Interviewer: What chemical problem does this site pose?

Designer: It mixes greasy and polar surface. The target, a GIY-YIG nuclease superfamily protein from Kingella negevensis (perhaps one domain of it), presents W62, A76 and F77 close to charged K61, E73 and E79, with a loop from G81 to P89 alongside. A binder has to cover the nonpolar part without stranding the polar groups. Complexes here are modelled, and whether a substitution helps, hurts or does nothing to binding is likewise a computed judgement, not a measurement.

Interviewer: Here are the sequences we start from, numbered sequentially along each chain.
Target: MWSVYLILCDDETLYCGITNNAPMRLIAHQSGKGARYTRMRGVKQMREIVSQLANRSEASKWEWTIKQMTRQEKWAFWESGVVAHTETPNK
Starting binder, a nanobody: QVQLQESGGGLVQAGGSLRLSCAASGSTDSIVSTGWYRQAPGKEREFVAGINNYGETNYADSVKGRFTISRDNDTVYLQMNSLKPEDTAVYYCAALVLPPPGRPGKAVYWGQGTQVTVSS

Computed backbone of the complex, before any changes:
Amino acid sequence: MWSVYLILCDDETLYCGITNNAPMRLIAHQSGKGARYTRMRGVKQMREIVSQLANRSEASKWEWTIKQMTRQEKWAFWESGVVAHTETPNK
Amino acid sequence: QVQLQESGGGLVQAGGSLRLSCAASGSTDSIVSTGWYRQAPGKEREFVAGINNYGETNYADSVKGRFTISRDNDTVYLQMNSLKPEDTAVYYCAALVLPPPGRPGKAVYWGQGTQVTVSS
């Protein structure tokens, strides 16, 4: 299952990415192997904000949507601690 | 589109209680979380409490144990007990919405705000 996440950086900016393994992705960011942005700005914490996505293609579409949010909108999601589940139950 | 109507603010003495309400209308099925934020004069807006569409709640450390968020259908409530002067602020209801994947869209809808004033 794929998810879209935010990372709170040391400079209080928010980085958006996708993963199918959030624990391993966090380790990569913390070790400087995740992204140039987070390597240059530091990693405080990661939170998933959309989860249970079936594949990378769907996660990338959600990532694009989240990246269009303003800083204020991303902060509202970050502060709320909400994880949205967008997968439709299998019927 | 989502519209939010807040109510329940007012003046109360320290130690008192208030109950805020936020009624949502419009495209409410798109809401993934509803929450309360507050802004005191000269300060940045800060998160207070939120409840998602699964009933999971989250609270700012400053209000844990004193405030309780709950939802009944499309109305979200914030029960505020043991109020302190530092809780004085305009309280805003916010609805968090995920726009369709791959498309831009408004992700946060705000209410008009309701004033809460706690006198010592």
That binder is our first parent sequence. Can you tell me whether L96G improves or worsens binding to the target?

Designer: L96 is in CDR3, where its side chain rests against the target's A76 and F77. The substitution is predicted to worsen binding, by a large margin. G96 has only slight contact with F77, and the binder's L98 loses V50. Glycine has no side chain to cover a nonpolar patch, which probably explains much of the loss. The parent sequence is unchanged.

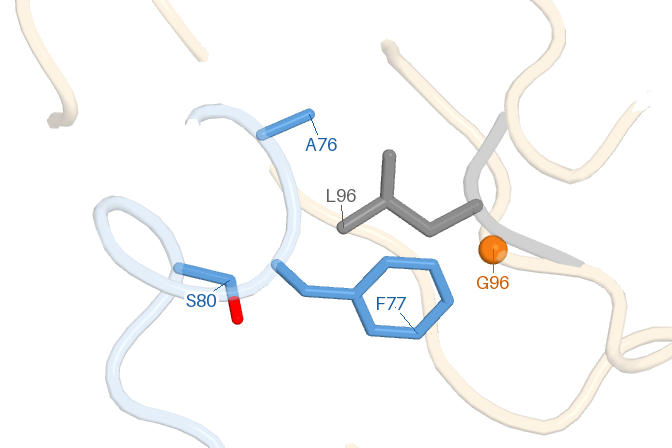
Close-up of L96G, with the old side chain in gray, the new one in orange and the target's A76, F77 and S80 in blue. Throughout, dashed lines are the polar contacts of just the one model drawn; the text counts only contacts that most of the models share.

Interviewer: Would ordering V32I give me a better binder than I have now?

Designer: V32, in CDR1, touches the target's F77 and A84. The prediction is no, an equivalent binder. I32 keeps F77 and exchanges A84 for V82. Some neighboring contacts go, including Y37's hydrogen bond to the backbone of A76. Isoleucine is only slightly larger than valine and just as nonpolar, so a near tie seems reasonable. The variant isn't carried forward.

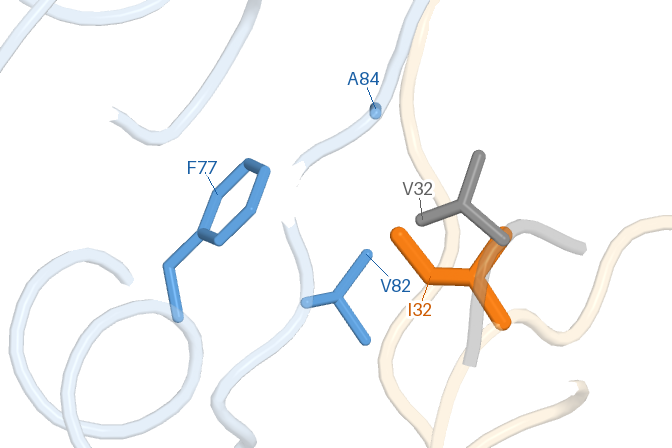
Close-up of V32I beside the target's F77, V82 and A84.

Interviewer: How would binding to the target shift if the binder took on V108T?

Designer: V108 sits late in CDR3, against the target's E73. Binding would likely weaken, according to the model. T108 still lies against E73, but the binder's V32 loses F77 and Y37 again loses its bond to A76. Threonine is close to valine in size but more polar, so the added polarity may be what hurts. The parent sequence stands.

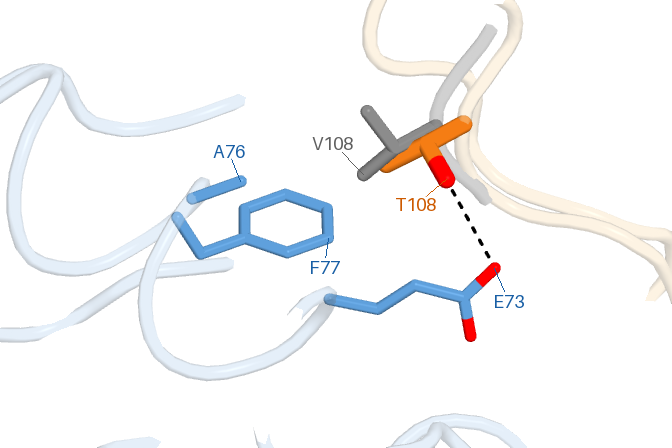
Close-up of V108T beside the target's E73, A76 and F77.

Interviewer: Does L96F impair binding of this binder to the target?

Designer: The leucine, again, covers A76 and F77. Yes, binding is predicted to be impaired. F96 reaches the same two target residues, yet V32 and L98 both lose F77, and L98 loses V50 as well. My inference is that the bulkier ring disturbs its neighbors. L96 stays.

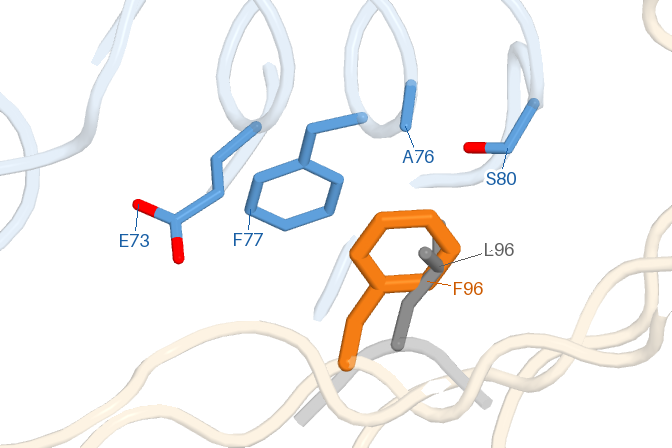
Close-up of L96F beside the target's E73, A76, F77 and S80.

Interviewer: Does pairing S33Y with A107H compromise binding relative to the parent sequence?

Designer: S33, in CDR1, touches the target's V82. A107, in CDR3, lies against M69 and E73, and its backbone hydrogen-bonds to E73. Yes, the pair is predicted to compromise binding, and badly. The model settles on no reliable placement for either new residue, so there are no contacts to interpret, and the result can't be assigned to one substitution. Neither is kept.

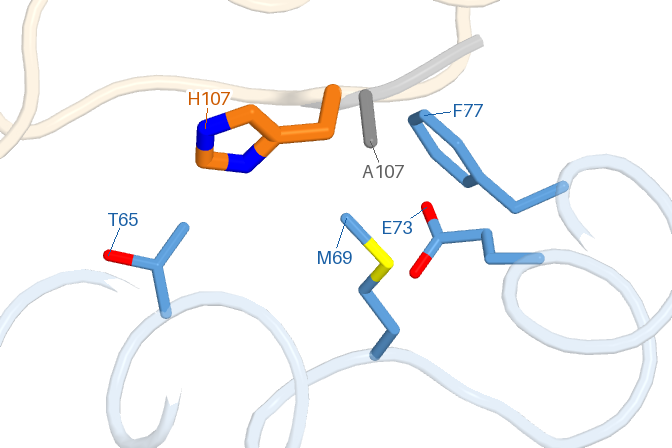
Close-up of A107H, from the variant that also carries S33Y, beside the target's T65, M69, E73 and F77.

Interviewer: Can you tell me whether G102E improves or worsens binding to the target?

Designer: G102, in CDR3, works through its backbone, which hydrogen-bonds to the backbone of the target's K61 and also to T65. Neither, by prediction; it looks neutral. E102 holds no lasting contact with the target, and the backbone bonds from P100 and R103 to T65 disappear too. P99 picks up a backbone bond to T65, which may offset part of that. The parent sequence keeps its glycine.

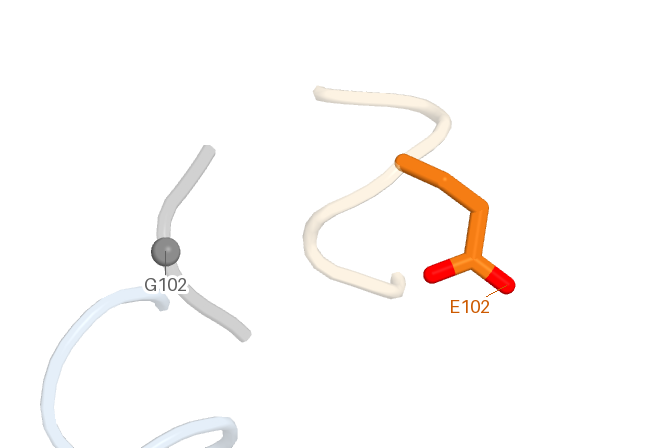
Close-up of G102E, with the old binder laid onto the new pose and no target residue close enough to be drawn.

Interviewer: Would ordering N53T together with Y54W give me a better binder than I have now?

Designer: Both are in CDR2. N53 has no lasting contact with the target, while Y54 lies against H85. Yes, a better binder is predicted. W54 covers A84, H85 and P89, and T53 just grazes P89. Tryptophan's larger aromatic surface plausibly suits this loop, though the pair alone can't say which substitution matters. Both are carried forward, so the parent sequence now has T53 and W54.

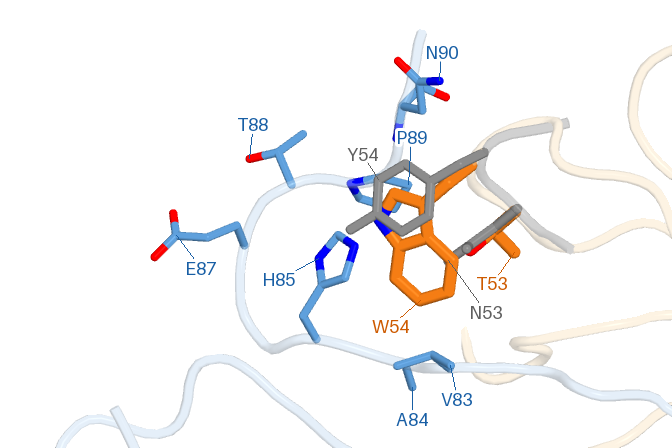
Close-up of N53T and Y54W beside the target's V83, A84, H85, E87, T88, P89 and N90.

Interviewer: How would binding to the target shift if the binder took on W54Y, with T53 left in place?

Designer: W54 covers the target's A84, H85 and P89. Binding would probably weaken, the prediction says. Y54 keeps H85 and gains a hydrogen bond to its backbone, but loses A84 and P89. The smaller ring likely covers too little of the loop for one polar contact to make up. This isolates position 54: with T53 present, tryptophan is favored over tyrosine. W54 stays.

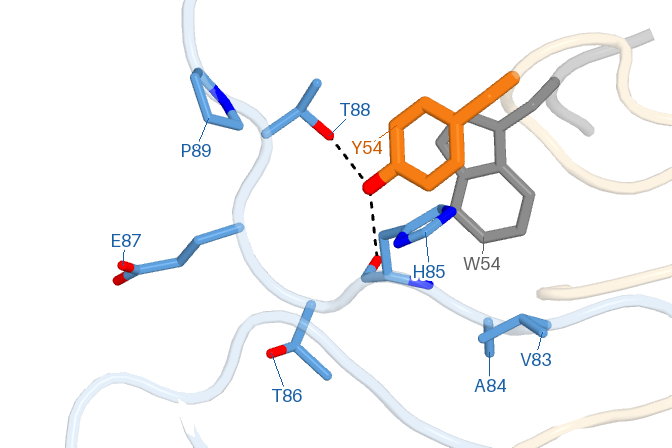
Close-up of W54Y beside the target's V83, A84, H85, T86, E87, T88 and P89.

Interviewer: Does A107Y impair binding of this binder to the target?

Designer: A107 touches M69 and E73, with its backbone bonded to E73. No; binding is predicted to be left intact. Y107 keeps all of that and adds T65 and Q68. Meanwhile P99 and P100 lose T65, and G102 loses its backbone bond with K61. The gains and losses may simply cancel. The parent sequence retains alanine.

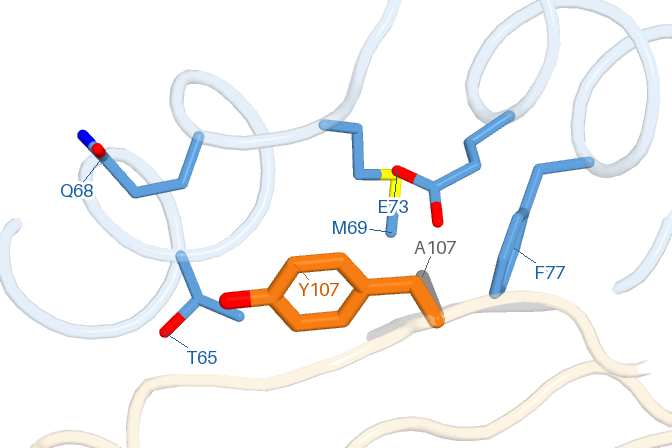
Close-up of A107Y beside the target's T65, Q68, M69, E73 and F77.

Interviewer: Does S33W compromise binding relative to the parent sequence?

Designer: The serine's one contact is the target's V82. No, the variant is predicted to match its parent. W33 keeps V82 and adds S80, while Y37 shifts from A76 to E79 and V32 loses A84. The extra aromatic surface seems to be offset by those nearby changes. S33 remains for now.

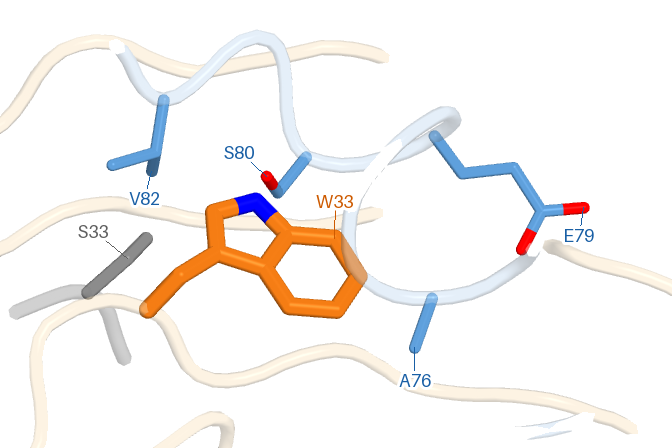
Close-up of S33W beside the target's A76, E79, S80 and V82.

Interviewer: Can you tell me whether L98F improves or worsens binding to the target?

Designer: L98, in CDR3, touches the target's V50, W62 and F77. It's predicted to worsen binding. On paper that is surprising, because F98 keeps all three and adds I66 and A84. The contacts don't explain the result; a strained fit for the larger ring is possible, but that's a guess. The parent sequence keeps L98.

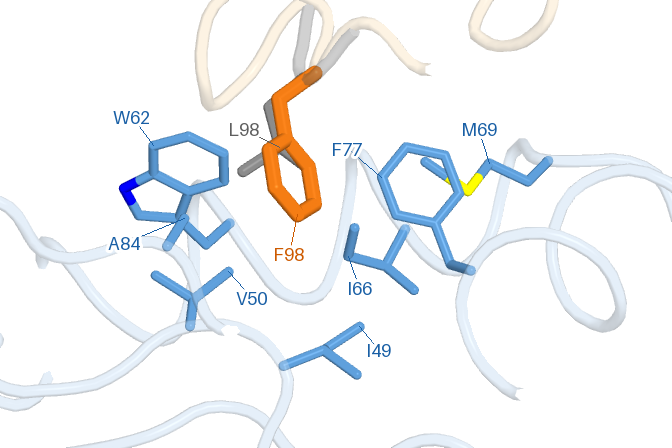
Close-up of L98F beside the target's I49, V50, W62, I66, M69, F77 and A84.

Interviewer: Would ordering W54Y with L96P give me a better binder than I have now?

Designer: W54 covers A84, H85 and P89 on the target, and L96 covers A76 and F77. No, a far worse binder is predicted. The modelled placement is too uncertain to give contacts for either residue. W54Y alone was predicted to weaken binding less severely, so L96P may add to the damage, perhaps because proline restricts the backbone. Neither is adopted.

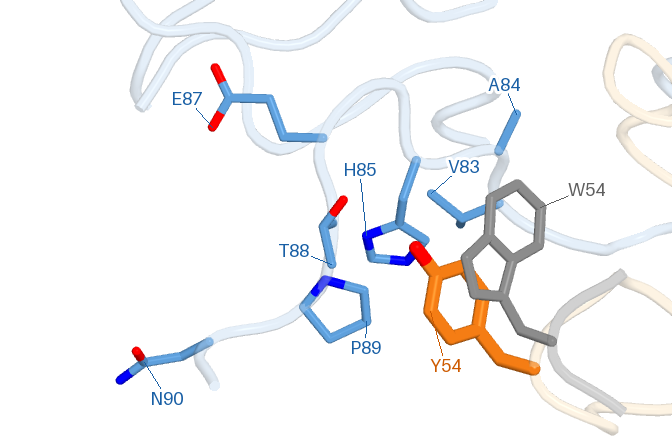
Close-up of W54Y, from the variant that also carries L96P, beside the target's V83, A84, H85, E87, T88, P89 and N90.

Interviewer: How would binding to the target shift if the binder took on V32M?

Designer: V32 touches F77 and A84. Binding would likely weaken, by the model's estimate. M32 keeps A84 but loses F77, which I32 had kept in the earlier neutral variant. Methionine's longer, more flexible chain may be a poorer match for this spot. Valine stays in the parent sequence.

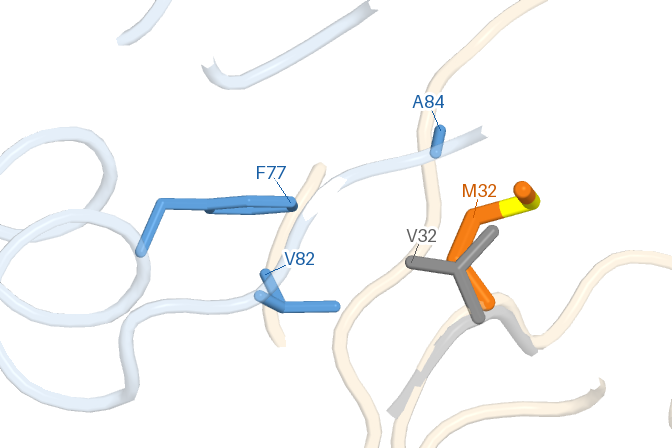
Close-up of V32M beside the target's F77, V82 and A84.

Interviewer: Does V108N impair binding of this binder to the target?

Designer: In the current parent sequence V108 lies against both E73 and F77. Yes, binding is predicted to be impaired, and severely. N108 makes only marginal contact with Q72, E73 and A76, and Y37 loses A76. Asparagine puts a polar group where a nonpolar one sat, which fits the milder predicted loss with threonine. V108 is retained.

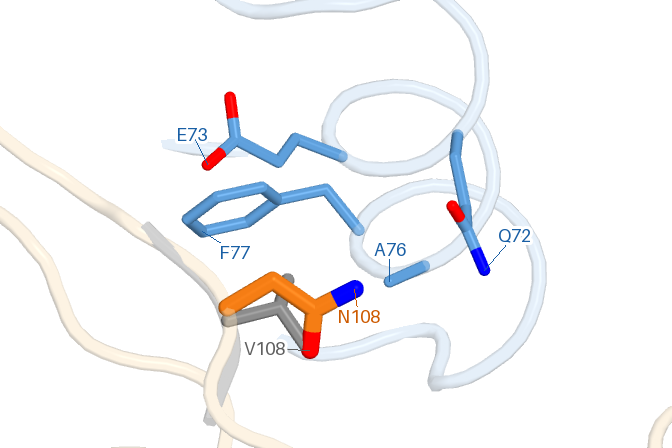
Close-up of V108N beside the target's Q72, E73, A76 and F77.

Interviewer: Does L96F compromise binding relative to the parent sequence, now that T53 and W54 are in it?

Designer: L96 still covers A76 and F77. Yes, it's predicted to compromise binding, this time by a large margin. F96 again touches both target residues, and N52 even gains V82 and V83. But L98 loses F77, as it did before, and S33 loses V82. Excess bulk remains the likely reason. Leucine stays.

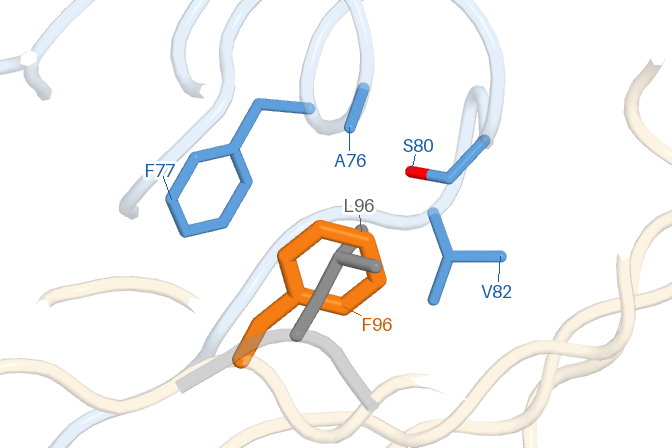
Close-up of L96F in the parent sequence with T53 and W54, beside the target's A76, F77, S80 and V82.

Interviewer: Can you tell me whether L98F combined with G102H improves or worsens binding to the target?

Designer: L98 touches V50, W62 and F77; G102 makes backbone bonds to K61 and T65. Together they're predicted to worsen binding greatly. F98 gains I66, M69 and A84, and H102 lies against K61 while keeping its backbone bond to T65. However, P100 and R103 lose their own bonds to T65. L98F was already unfavorable alone; what G102H contributes can't be separated. The parent sequence is unchanged.

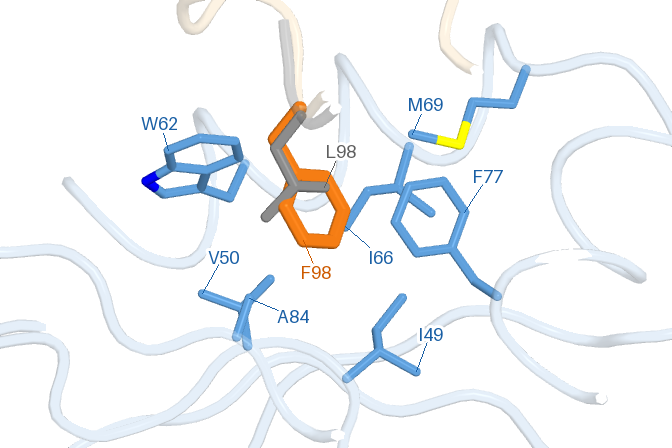
Close-up of L98F, from the variant that also carries G102H, beside the target's I49, V50, W62, I66, M69, F77 and A84.

Interviewer: Would ordering S33I give me a better binder than I have now?

Designer: S33 touches only V82 on the target. Yes, a better binder is predicted. I33 reaches F77, V82 and A84, and nearby N52 and E56 gain hydrogen bonds to the backbone of V83 and to H85. A compact nonpolar side chain probably suits this nonpolar patch better than a small polar one. I33 joins T53 and W54 in the parent sequence.

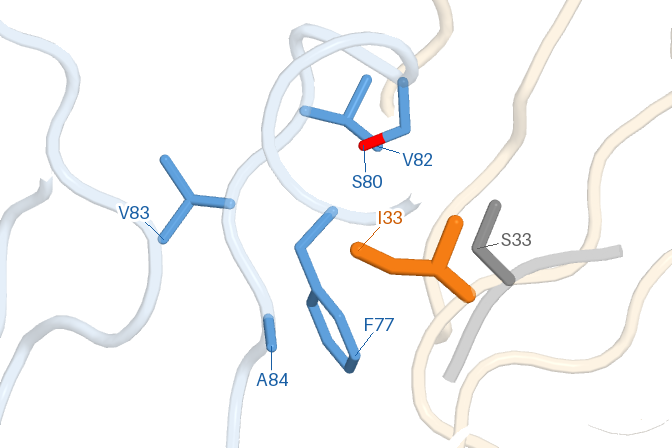
Close-up of S33I beside the target's F77, S80, V82, V83 and A84.

Interviewer: How would binding to the target shift if the binder took on L96P and P99L together?

Designer: L96 covers A76 and F77, and P99 lies against T65. Binding would probably weaken a great deal, the prediction says. Again the model finds no dependable placement for either new residue, so the contacts explain nothing, and the two effects can't be separated. L96 and P99 both stay.

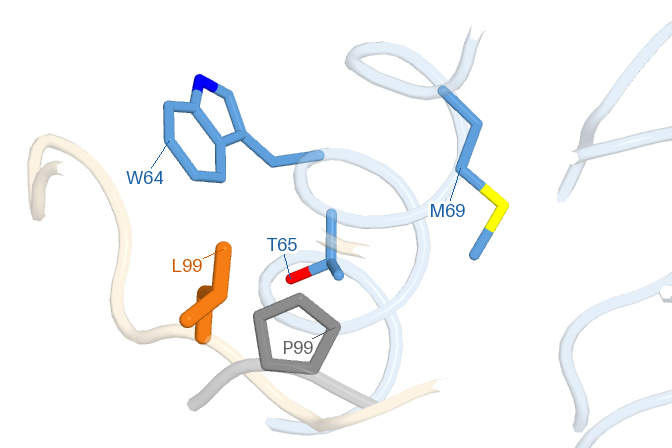
Close-up of P99L, from the variant that also carries L96P, beside the target's W64, T65 and M69.

Interviewer: Does G102Y impair binding of this binder to the target?

Designer: The glycine offers only backbone bonds, to K61 and T65. No, the substitution is predicted to improve binding. Y102 lies against K61 and W64. Its own backbone bonds go, as do those of P100 and R103 to T65, while P99 gains one there. The aromatic side chain's contact with W64 and K61 plausibly outweighs the lost bonds. Y102 is carried forward.

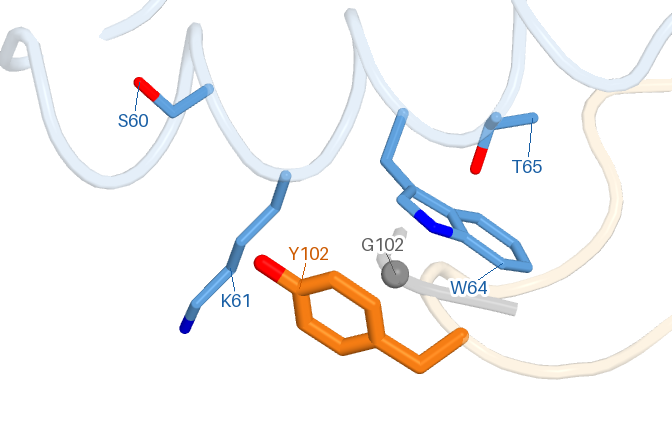
Close-up of G102Y beside the target's S60, K61, W64 and T65.

Interviewer: So which design comes out on top?

Designer: That last variant, which carries S33I, N53T, Y54W and G102Y. It's predicted to be far better than the starting binder, with a confidently modelled interface.
Best design: QVQLQESGGGLVQAGGSLRLSCAASGSTDSIVITGWYRQAPGKEREFVAGINTWGETNYADSVKGRFTISRDNDTVYLQMNSLKPEDTAVYYCAALVLPPPYRPGKAVYWGQGTQVTVSS

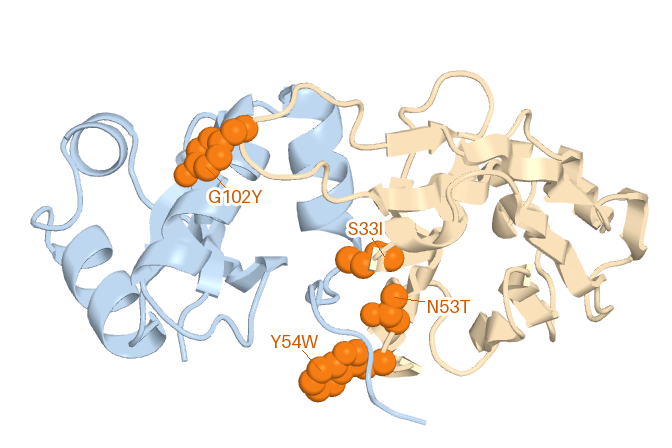
The whole final complex, with the target in pale blue, the binder in pale orange and the side chains that differ from the start as orange spheres.

Interviewer: What does this target want from a binder?

Designer: The predictions favor a closely fitted nonpolar core. Leucine is preferred at 96, against the target's A76 and F77: glycine and phenylalanine both look worse, and proline appears only in pairs that fare very badly. Leucine is also preferred at 98, against V50, W62 and F77, where phenylalanine gains contacts yet still loses.

Around that core, 108 favors valine over the polar threonine or asparagine. Position 32 accepts valine or isoleucine, but not methionine. At 33, isoleucine is favored, while tryptophan merely matches serine.

At the edges, aromatic side chains do well. Tryptophan at 54 covers the loop at H85 and P89, and tyrosine is weaker there; T53 comes along without a test of its own. Tyrosine at 102 covers K61 and W64, where glutamate only matches glycine. Position 107 tolerates alanine or tyrosine, with its backbone bonded to E73 in both.

The things to avoid are extra bulk in the leucine core and polar groups at 108. Contact count is also a poor guide, as L98F shows. Doubt remains over tyrosine at 33, histidine at 107 or 102, and leucine at 99, since each was seen only in a failing pair. Y37, F47, N58 and P101 also contact the target, but no variant here tests them.